# Side-chain replacements in a minibinder against a probable malate dehydrogenase

The target is the probable malate dehydrogenase of *Campylobacter jejuni* subsp. *jejuni* serotype O:2.

Target sequence: MKITVIGAGNVGSSVAYALILREIANEIVLVDINEDLLYAKELELTQSIAALNLNIDLLCTKDYTHTKNSDIVLFSAGFARKDGQSREELLQLNTSIMLDCAKKIKDFTEDPLFIILTNPVDFLLNTLYESGIFSSKKIIAMAGVLDNARFKYELAKKLNVKMSRVDTRLIGFHNDDMVLVKSYASVKNKNISEFLNEEEFEDLENEVKTGGAKVIKHLKTSAYLAPASACIRMLESIRSGEFLPMSVILHGEFGVQNKALGVMARLGLEGVIEIMKMDLSLQEKDKLEKSLIKYQYKGE

Starting binder sequence: GPKTFQGNLPFTYEQLKAMKAKTEAEMEQRKQAQENGESELDPDENAVQDNNHQDMLDTLKAYVRSYERDEREWEERQRQAQ

The predicted pose of the binder on its target:
Amino acid sequence: MKITVIGAGNVGSSVAYALILREIANEIVLVDINEDLLYAKELELTQSIAALNLNIDLLCTKDYTHTKNSDIVLFSAGFARKDGQSREELLQLNTSIMLDCAKKIKDFTEDPLFIILTNPVDFLLNTLYESGIFSSKKIIAMAGVLDNARFKYELAKKLNVKMSRVDTRLIGFHNDDMVLVKSYASVKNKNISEFLNEEEFEDLENEVKTGGAKVIKHLKTSAYLAPASACIRMLESIRSGEFLPMSVILHGEFGVQNKALGVMARLGLEGVIEIMKMDLSLQEKDKLEKSLIKYQYKGE
Amino acid sequence: GPKTFQGNLPFTYEQLKAMKAKTEAEMEQRKQAQENGESELDPDENAVQDNNHQDMLDTLKAYVRSYERDEREWEERQRQAQ
């Protein structure tokens, strides 16, 4: 399996390292424009392969010719949100970078599984869809696995149980309007409503939605280990067939047409295989519908 | 300029230089505001923004260096063809 990682920053290099440790790929290409960074990352990642006595071909390069016949492309290039007047410019910059990278990938790989890691994932996925560069089935975004991991963590912590005993699901947007699916959340096969009242669940929701900001406050930069682990979980699901929360282009599901939305989905190398049909509670349906109205998806 | 720049980067050389200069100016303004006690952000928020601006500047510098290297290489090939 050949995997290209675009962006050698904290998230991209953490993903490359995790690919090595989990032995998911036997060819890894790490792409960036910063040649000094690439030189350092190639040394460190190759020395890691040697220290672990693995048989993995790693290349760090700015040259997209080496991305030929990639099975999977992981896009992590771009910048964190800056304060003030540069916000709109940053969004346009990340869009321009993504579309440029996607076009260069297309020159050497016809239709890879293309996974967006760069925020804002919903906006970027919609933009990539609108560009028509790749099949809608083969473009997705990672955020739901990360948000759901935070849900699992906060629930396990609040109930003082091991995370392995907690099952959670999450749909919707990667923002404060995400829908933690309470009706599918369980501990030891019992619904969490047996353990949490409404007010306690609302407190938990707030903790989950601020999880990323808490890391940024203390680390002084965006998280990178948990996003890398979430990406690895998605890649491992290709073999396991596990449903995971991820942003995909919908074609009628949940009443959404031609727009990106976080759903529970099964993933294959051919792209999205199946979207889970869920019996949402009336409250969960209402939260989702209100968010869909609010965000008319920048059907720009 | 050489085709390599147009085909390999999302922006022109002049756009890259302008973005770099703007980021440098923003960083200087933020530095002065913090030193003068005029920043609206607390110290933790300022540290986050300092890192974000530095990351953008480093990447823009990398784009500028890449363009300049490609231009030098193209010029050298033209001299050798004479």

All structures and binding changes described here are computed predictions for each variant, not measurements.

## p.Gln49Thr

Relative to the starting design, p.Gln49Thr is predicted to disfavor complex formation. Gln49, in binder helix 2, lies against target Lys82 and Asp83 and hydrogen-bonds to the Asp83 backbone. The variant cannot be placed reliably on the target, so its contacts are unknown, but the shorter threonine probably cannot reach that backbone. The starting design remains the template, meaning the best design so far, from which each new variant is made.

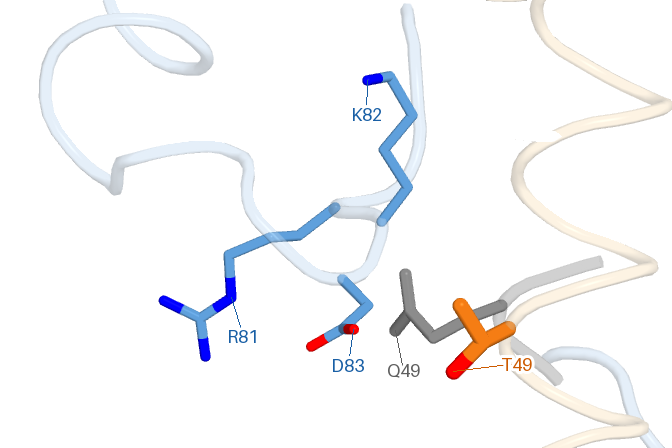
The p.Gln49Thr site, with the old side chain in gray, the new one in orange, and target Arg81, Lys82 and Asp83 in blue. Each close-up shows one of several predicted models, with close polar atoms joined by dashes; some don't hold up in repeat predictions, and the text doesn't count them.

## p.Gly7Met

The p.Gly7Met variant's affinity is estimated to be close to that of the template. Gly7, in a binder loop, only grazes target Asp100 and Lys104, and methionine finds no consistent partner. The added hydrophobic side chain apparently goes unused, and the replacement is not kept.

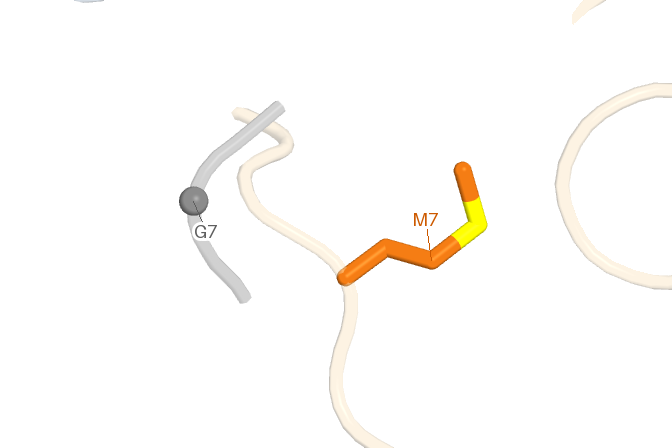
The p.Gly7Met site, with the old binder laid onto the new pose and no target residue near enough to draw.

## p.Asn52Gly

In this binder, p.Asn52Gly is predicted to reduce binding sharply. Asn52, in helix 2, hydrogen-bonds to the backbone of target Arg81, whereas the glycine variant has no dependable bound arrangement. Removing the side chain presumably leaves nothing to engage this target loop, and glycine may also destabilize the helix. The template is unchanged.

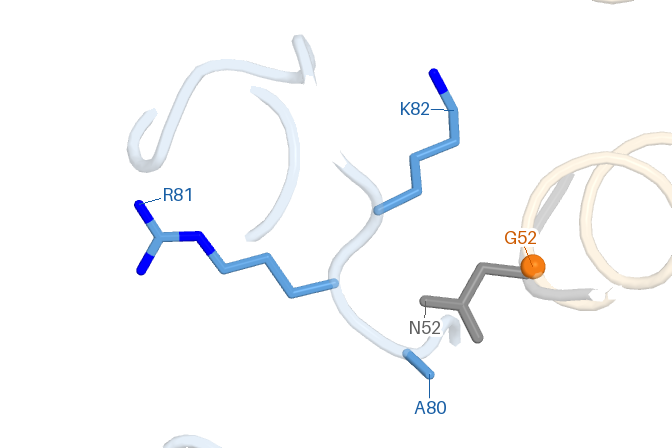
The p.Asn52Gly site beside target Ala80, Arg81 and Lys82.

## p.Asp58Asn

Compared with the template, p.Asp58Asn seems to leave modelled complex formation unaffected. Asp58 in helix 2 makes only marginal contact with target Asn34, and its neutral counterpart makes no lasting contact, which suggests that the charge matters little here. Binder Ser66 also loses its hydrogen bond to target Lys62, at no evident cost. The replacement is not carried forward.

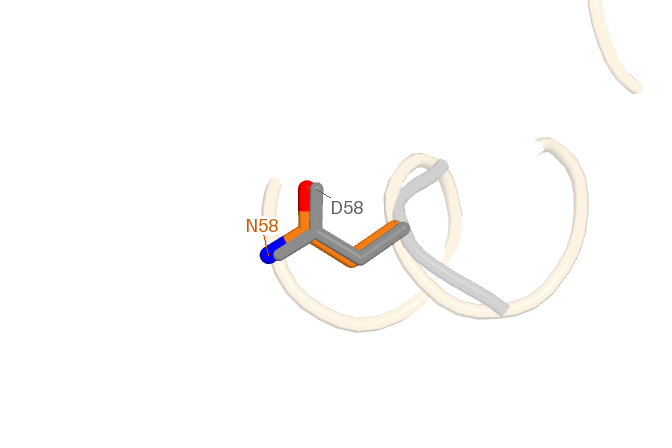
The p.Asp58Asn site, with no target residue close enough to be shown.

## p.Ala62His

The affinity of the p.Ala62His variant is estimated to be far lower than the template's. Ala62 in helix 2 rests against target Ile33 and Asn34. With histidine, no trustworthy complex emerges. A likely reason is that the helix passes close enough to this loop to fit a methyl group but not an imidazole ring. Alanine stays.

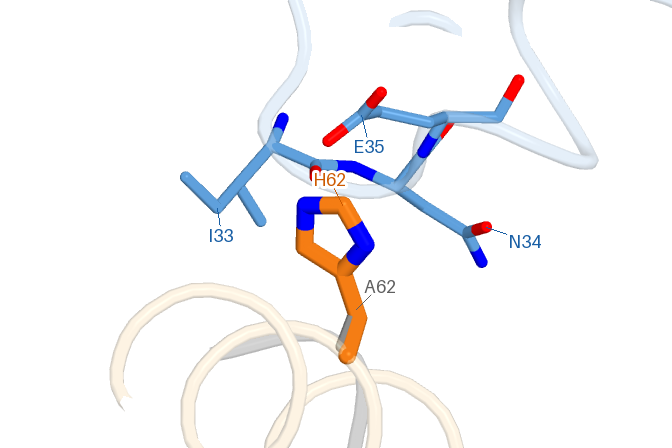
The p.Ala62His variant laid onto the earlier design's pose, with target Ile33, Asn34 and Glu35.

## p.Asn52Ile

In this binder, p.Asn52Ile greatly boosts predicted binding. The helix 2 position gives up its hydrogen bond to the target Arg81 backbone and instead packs along Ala80, Arg81 and Lys82. Elsewhere, binder Pro10 gains contact with target Ile97, while binder Asp70 loses its salt bridge to target Lys62.

Glycine and isoleucine both remove the amide, yet have opposite effects, so filling the space against this loop appears to matter more than the hydrogen bond. Even a charged loop offers nonpolar surface, here an alanine methyl and the hydrocarbon portions of arginine and lysine. This variant becomes the template.

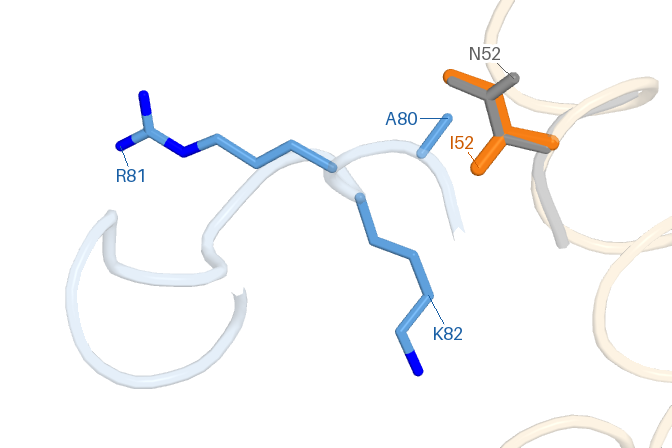
The p.Asn52Ile site beside target Ala80, Arg81 and Lys82.

## p.Pro10Glu

Relative to the new template, p.Pro10Glu is expected to disfavor complex formation. Pro10, in a binder loop, sits against Ile97 and Asp100 of a target helix. Glutamate merely brushes target Ser96, and the binder shifts. The backbone hydrogen bond from binder Asn8 to target Lys104 is lost, as is the contact of binder Phe11 with target Ile97, although binder Leu9 gains a backbone hydrogen bond to Ser96.

Proline probably supplies both a nonpolar surface and a fixed loop shape, while a carboxylate may be unwelcome near target Asp100. Proline is retained.

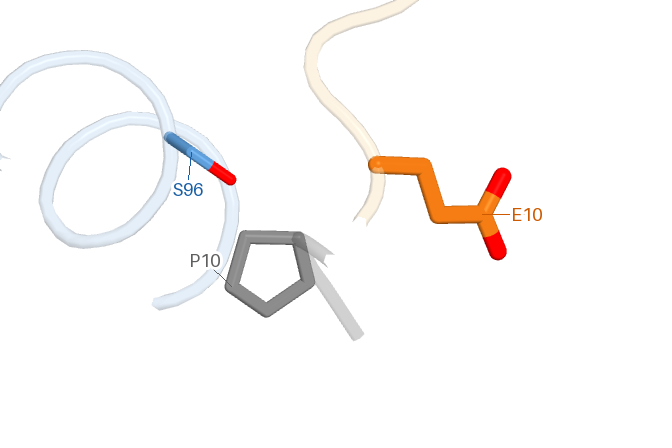
The p.Pro10Glu site with target Ser96, the old binder laid onto the new pose.

## p.Gln49Trp

The p.Gln49Trp variant's affinity is estimated to be much lower than that of the template. Glutamine's packing and its hydrogen bond to the target Asp83 backbone give way to a glancing contact with target Lys82. That lysine also loses its salt bridge with binder Glu26 and its packing with binder His53, and binder Pro10 parts from target Ile97. A salt bridge gained between binder Lys22 and target Glu89 evidently does not compensate. The missing hydrogen bond, the bulk of the indole, or both could be responsible, and the variant is set aside.

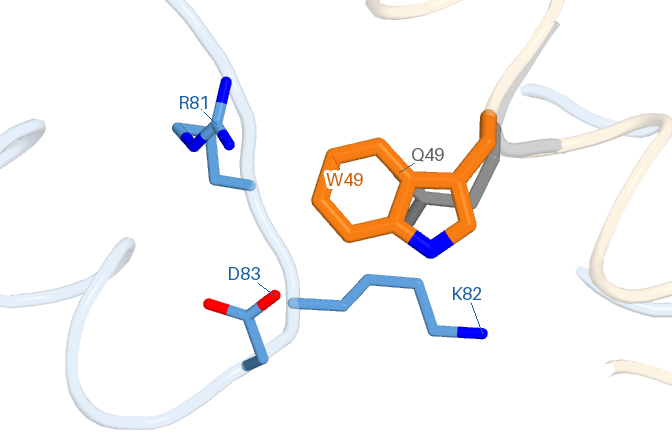
The p.Gln49Trp site with target Arg81, Lys82 and Asp83.

## p.Tyr63Ile

In this binder, p.Tyr63Ile reduces computed binding. Both side chains at this helix 2 position contact target Ile33, but the surrounding packing changes. Binder Ala62 loses contact with target Ile33, and binder Phe11 with target Ser96 and Ile97. Meanwhile, binder Leu9 and Thr59 come to touch Ile33, and Leu9 also reaches Ile97. The broad tyrosine ring may support a better arrangement than the smaller, branched isoleucine does. The template keeps tyrosine.

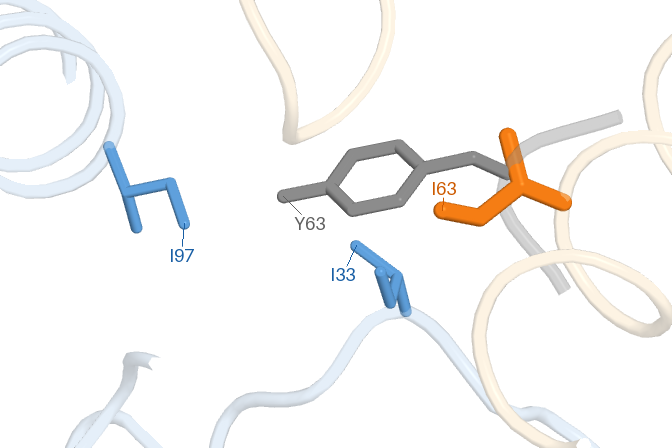
The p.Tyr63Ile site with target Ile33 and Ile97.

## p.Asp70Gln

Relative to the template, p.Asp70Gln is predicted to leave complex formation essentially unaffected. Asp70 in helix 2 has already lost its salt bridge to target Lys62 in this template, and neither it nor glutamine holds a stable target contact. There seems to be little for the change in charge to disturb. The replacement is not adopted.

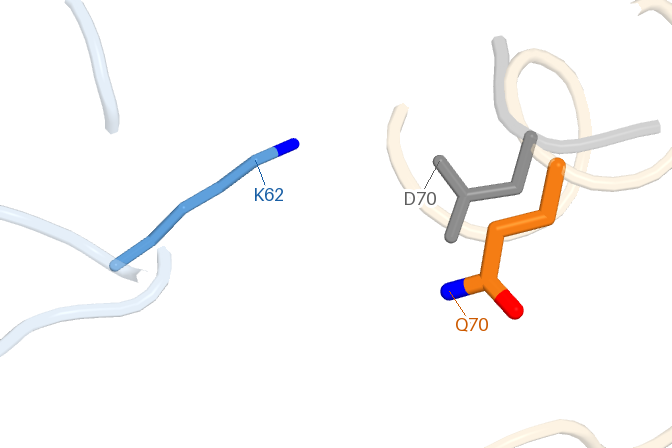
The p.Asp70Gln site with target Lys62.

## p.Gln49Phe

The estimated affinity of the p.Gln49Phe variant falls far below the template's. Like glutamine, phenylalanine lies against target Lys82 and Asp83, but its ring cannot make the hydrogen bond to the Asp83 backbone. With no other contact change apparent, this suggests that packing cannot substitute for the polar interaction. Glutamine stays.

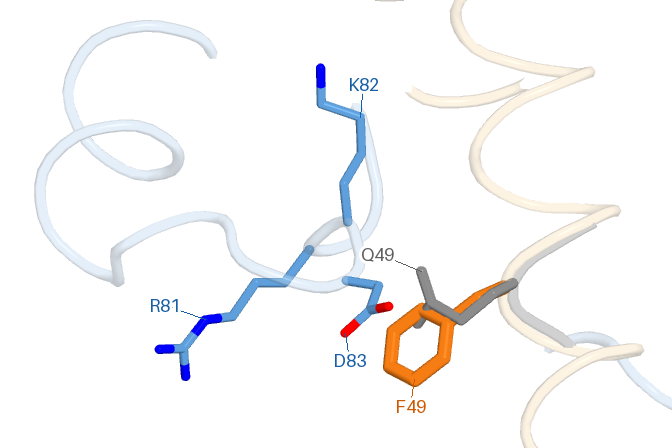
The p.Gln49Phe site with target Arg81, Lys82 and Asp83.

## p.Met56Glu

In this binder, p.Met56Glu is predicted to boost binding. Met56 in helix 2 packs against target Phe79 and Lys82. Glutamate preserves both contacts and adds a salt bridge to Lys82. The gain plausibly arises because its methylene groups still provide packing while its carboxylate complements the lysine's positive charge. This variant, carrying both Ile52 and Glu56, becomes the template.

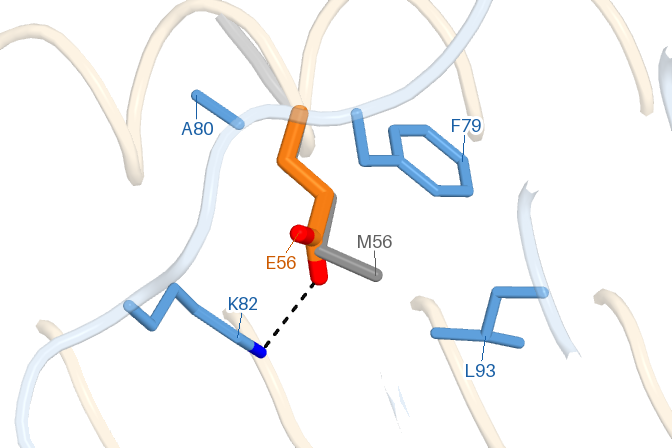
The p.Met56Glu site with target Phe79, Ala80, Lys82 and Leu93.

## p.Leu9Ala

Against this template, p.Leu9Ala seems to make little difference to modelled complex formation. Leu9, in a binder loop, only skims target Ile33 and Asp100, while Ala9 makes a backbone hydrogen bond to Asp100. Either the leucine side chain contributes little or the new bond offsets its loss. The template is unchanged.

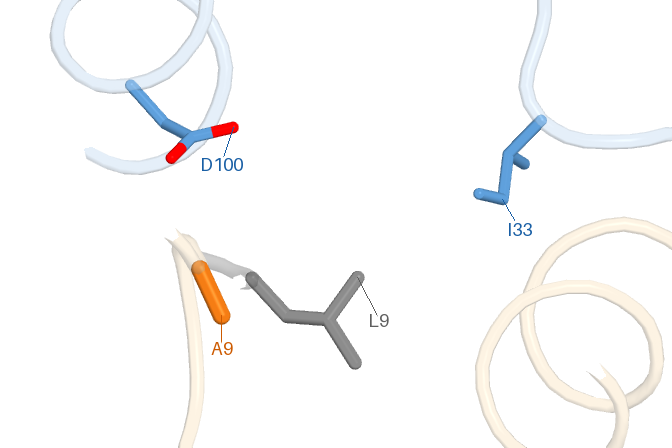
The p.Leu9Ala site with target Ile33 and Asp100.

## p.Gln49Trp

Made on the template that now carries Glu56, the p.Gln49Trp variant has an estimated affinity far lower than that template's. This time tryptophan does pack against target Lys82 and Asp83, but the backbone hydrogen bond is again absent. Binder Leu41 also loses contact with target Asp83, and binder Ile52 with target Ala80. The secondary losses differ between the two tryptophan variants, which points to the missing hydrogen bond as a shared cause. The replacement is not kept.

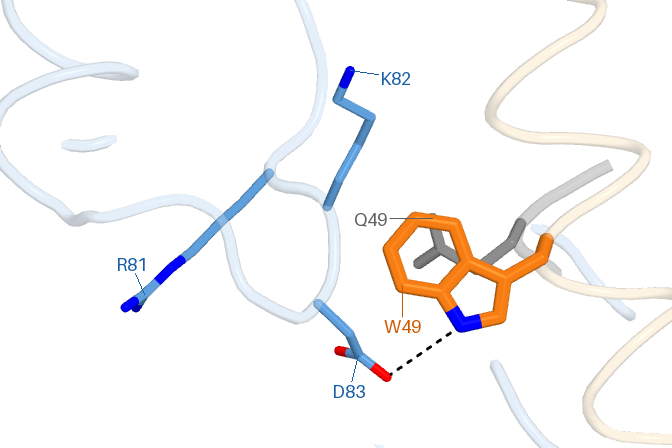
The p.Gln49Trp site beside target Arg81, Lys82 and Asp83.

## The final design and the target's preferences

The best design overall is p.Asn52Ile + p.Met56Glu. It is predicted to bind far better than the starting design, and its interface is modelled with confidence.

Final binder sequence: GPKTFQGNLPFTYEQLKAMKAKTEAEMEQRKQAQENGESELDPDENAVQDNIHQDELDTLKAYVRSYERDEREWEERQRQAQ

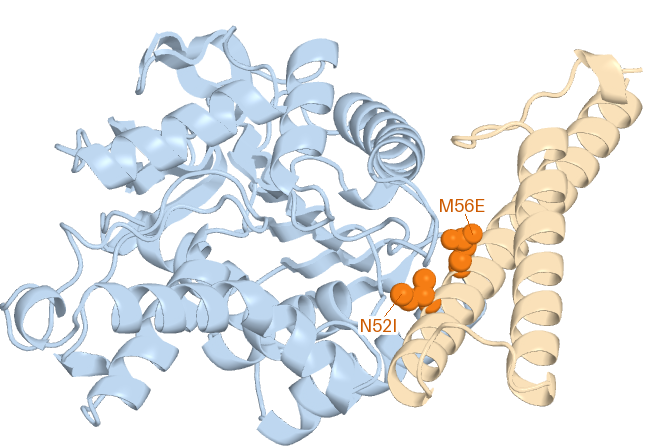
The whole final complex, with the target in pale blue, the binder in pale orange and the side chains of p.Asn52Ile + p.Met56Glu as orange spheres.

The predictions favor a binder whose helix 2 closely complements the target loop from Phe79 to Asp83. That means glutamine at binder position 49 to hydrogen-bond with the backbone, a hydrophobic side chain such as isoleucine at 52 for packing, and glutamate at 56 to pair with target Lys82 while still touching Phe79. Beside target Ile33, they favor a small alanine at 62 and the aromatic tyrosine at 63. Against the target helix bearing Ile97 and Asp100, they favor proline at binder position 10.

The same predictions argue against threonine or aromatic rings at binder position 49, glycine at 52, histidine at 62, isoleucine at 63 and glutamate at 10. Positions 7, 9, 58 and 70 have little or no target contact, and the single replacement tried at each is tolerated without improving predicted binding.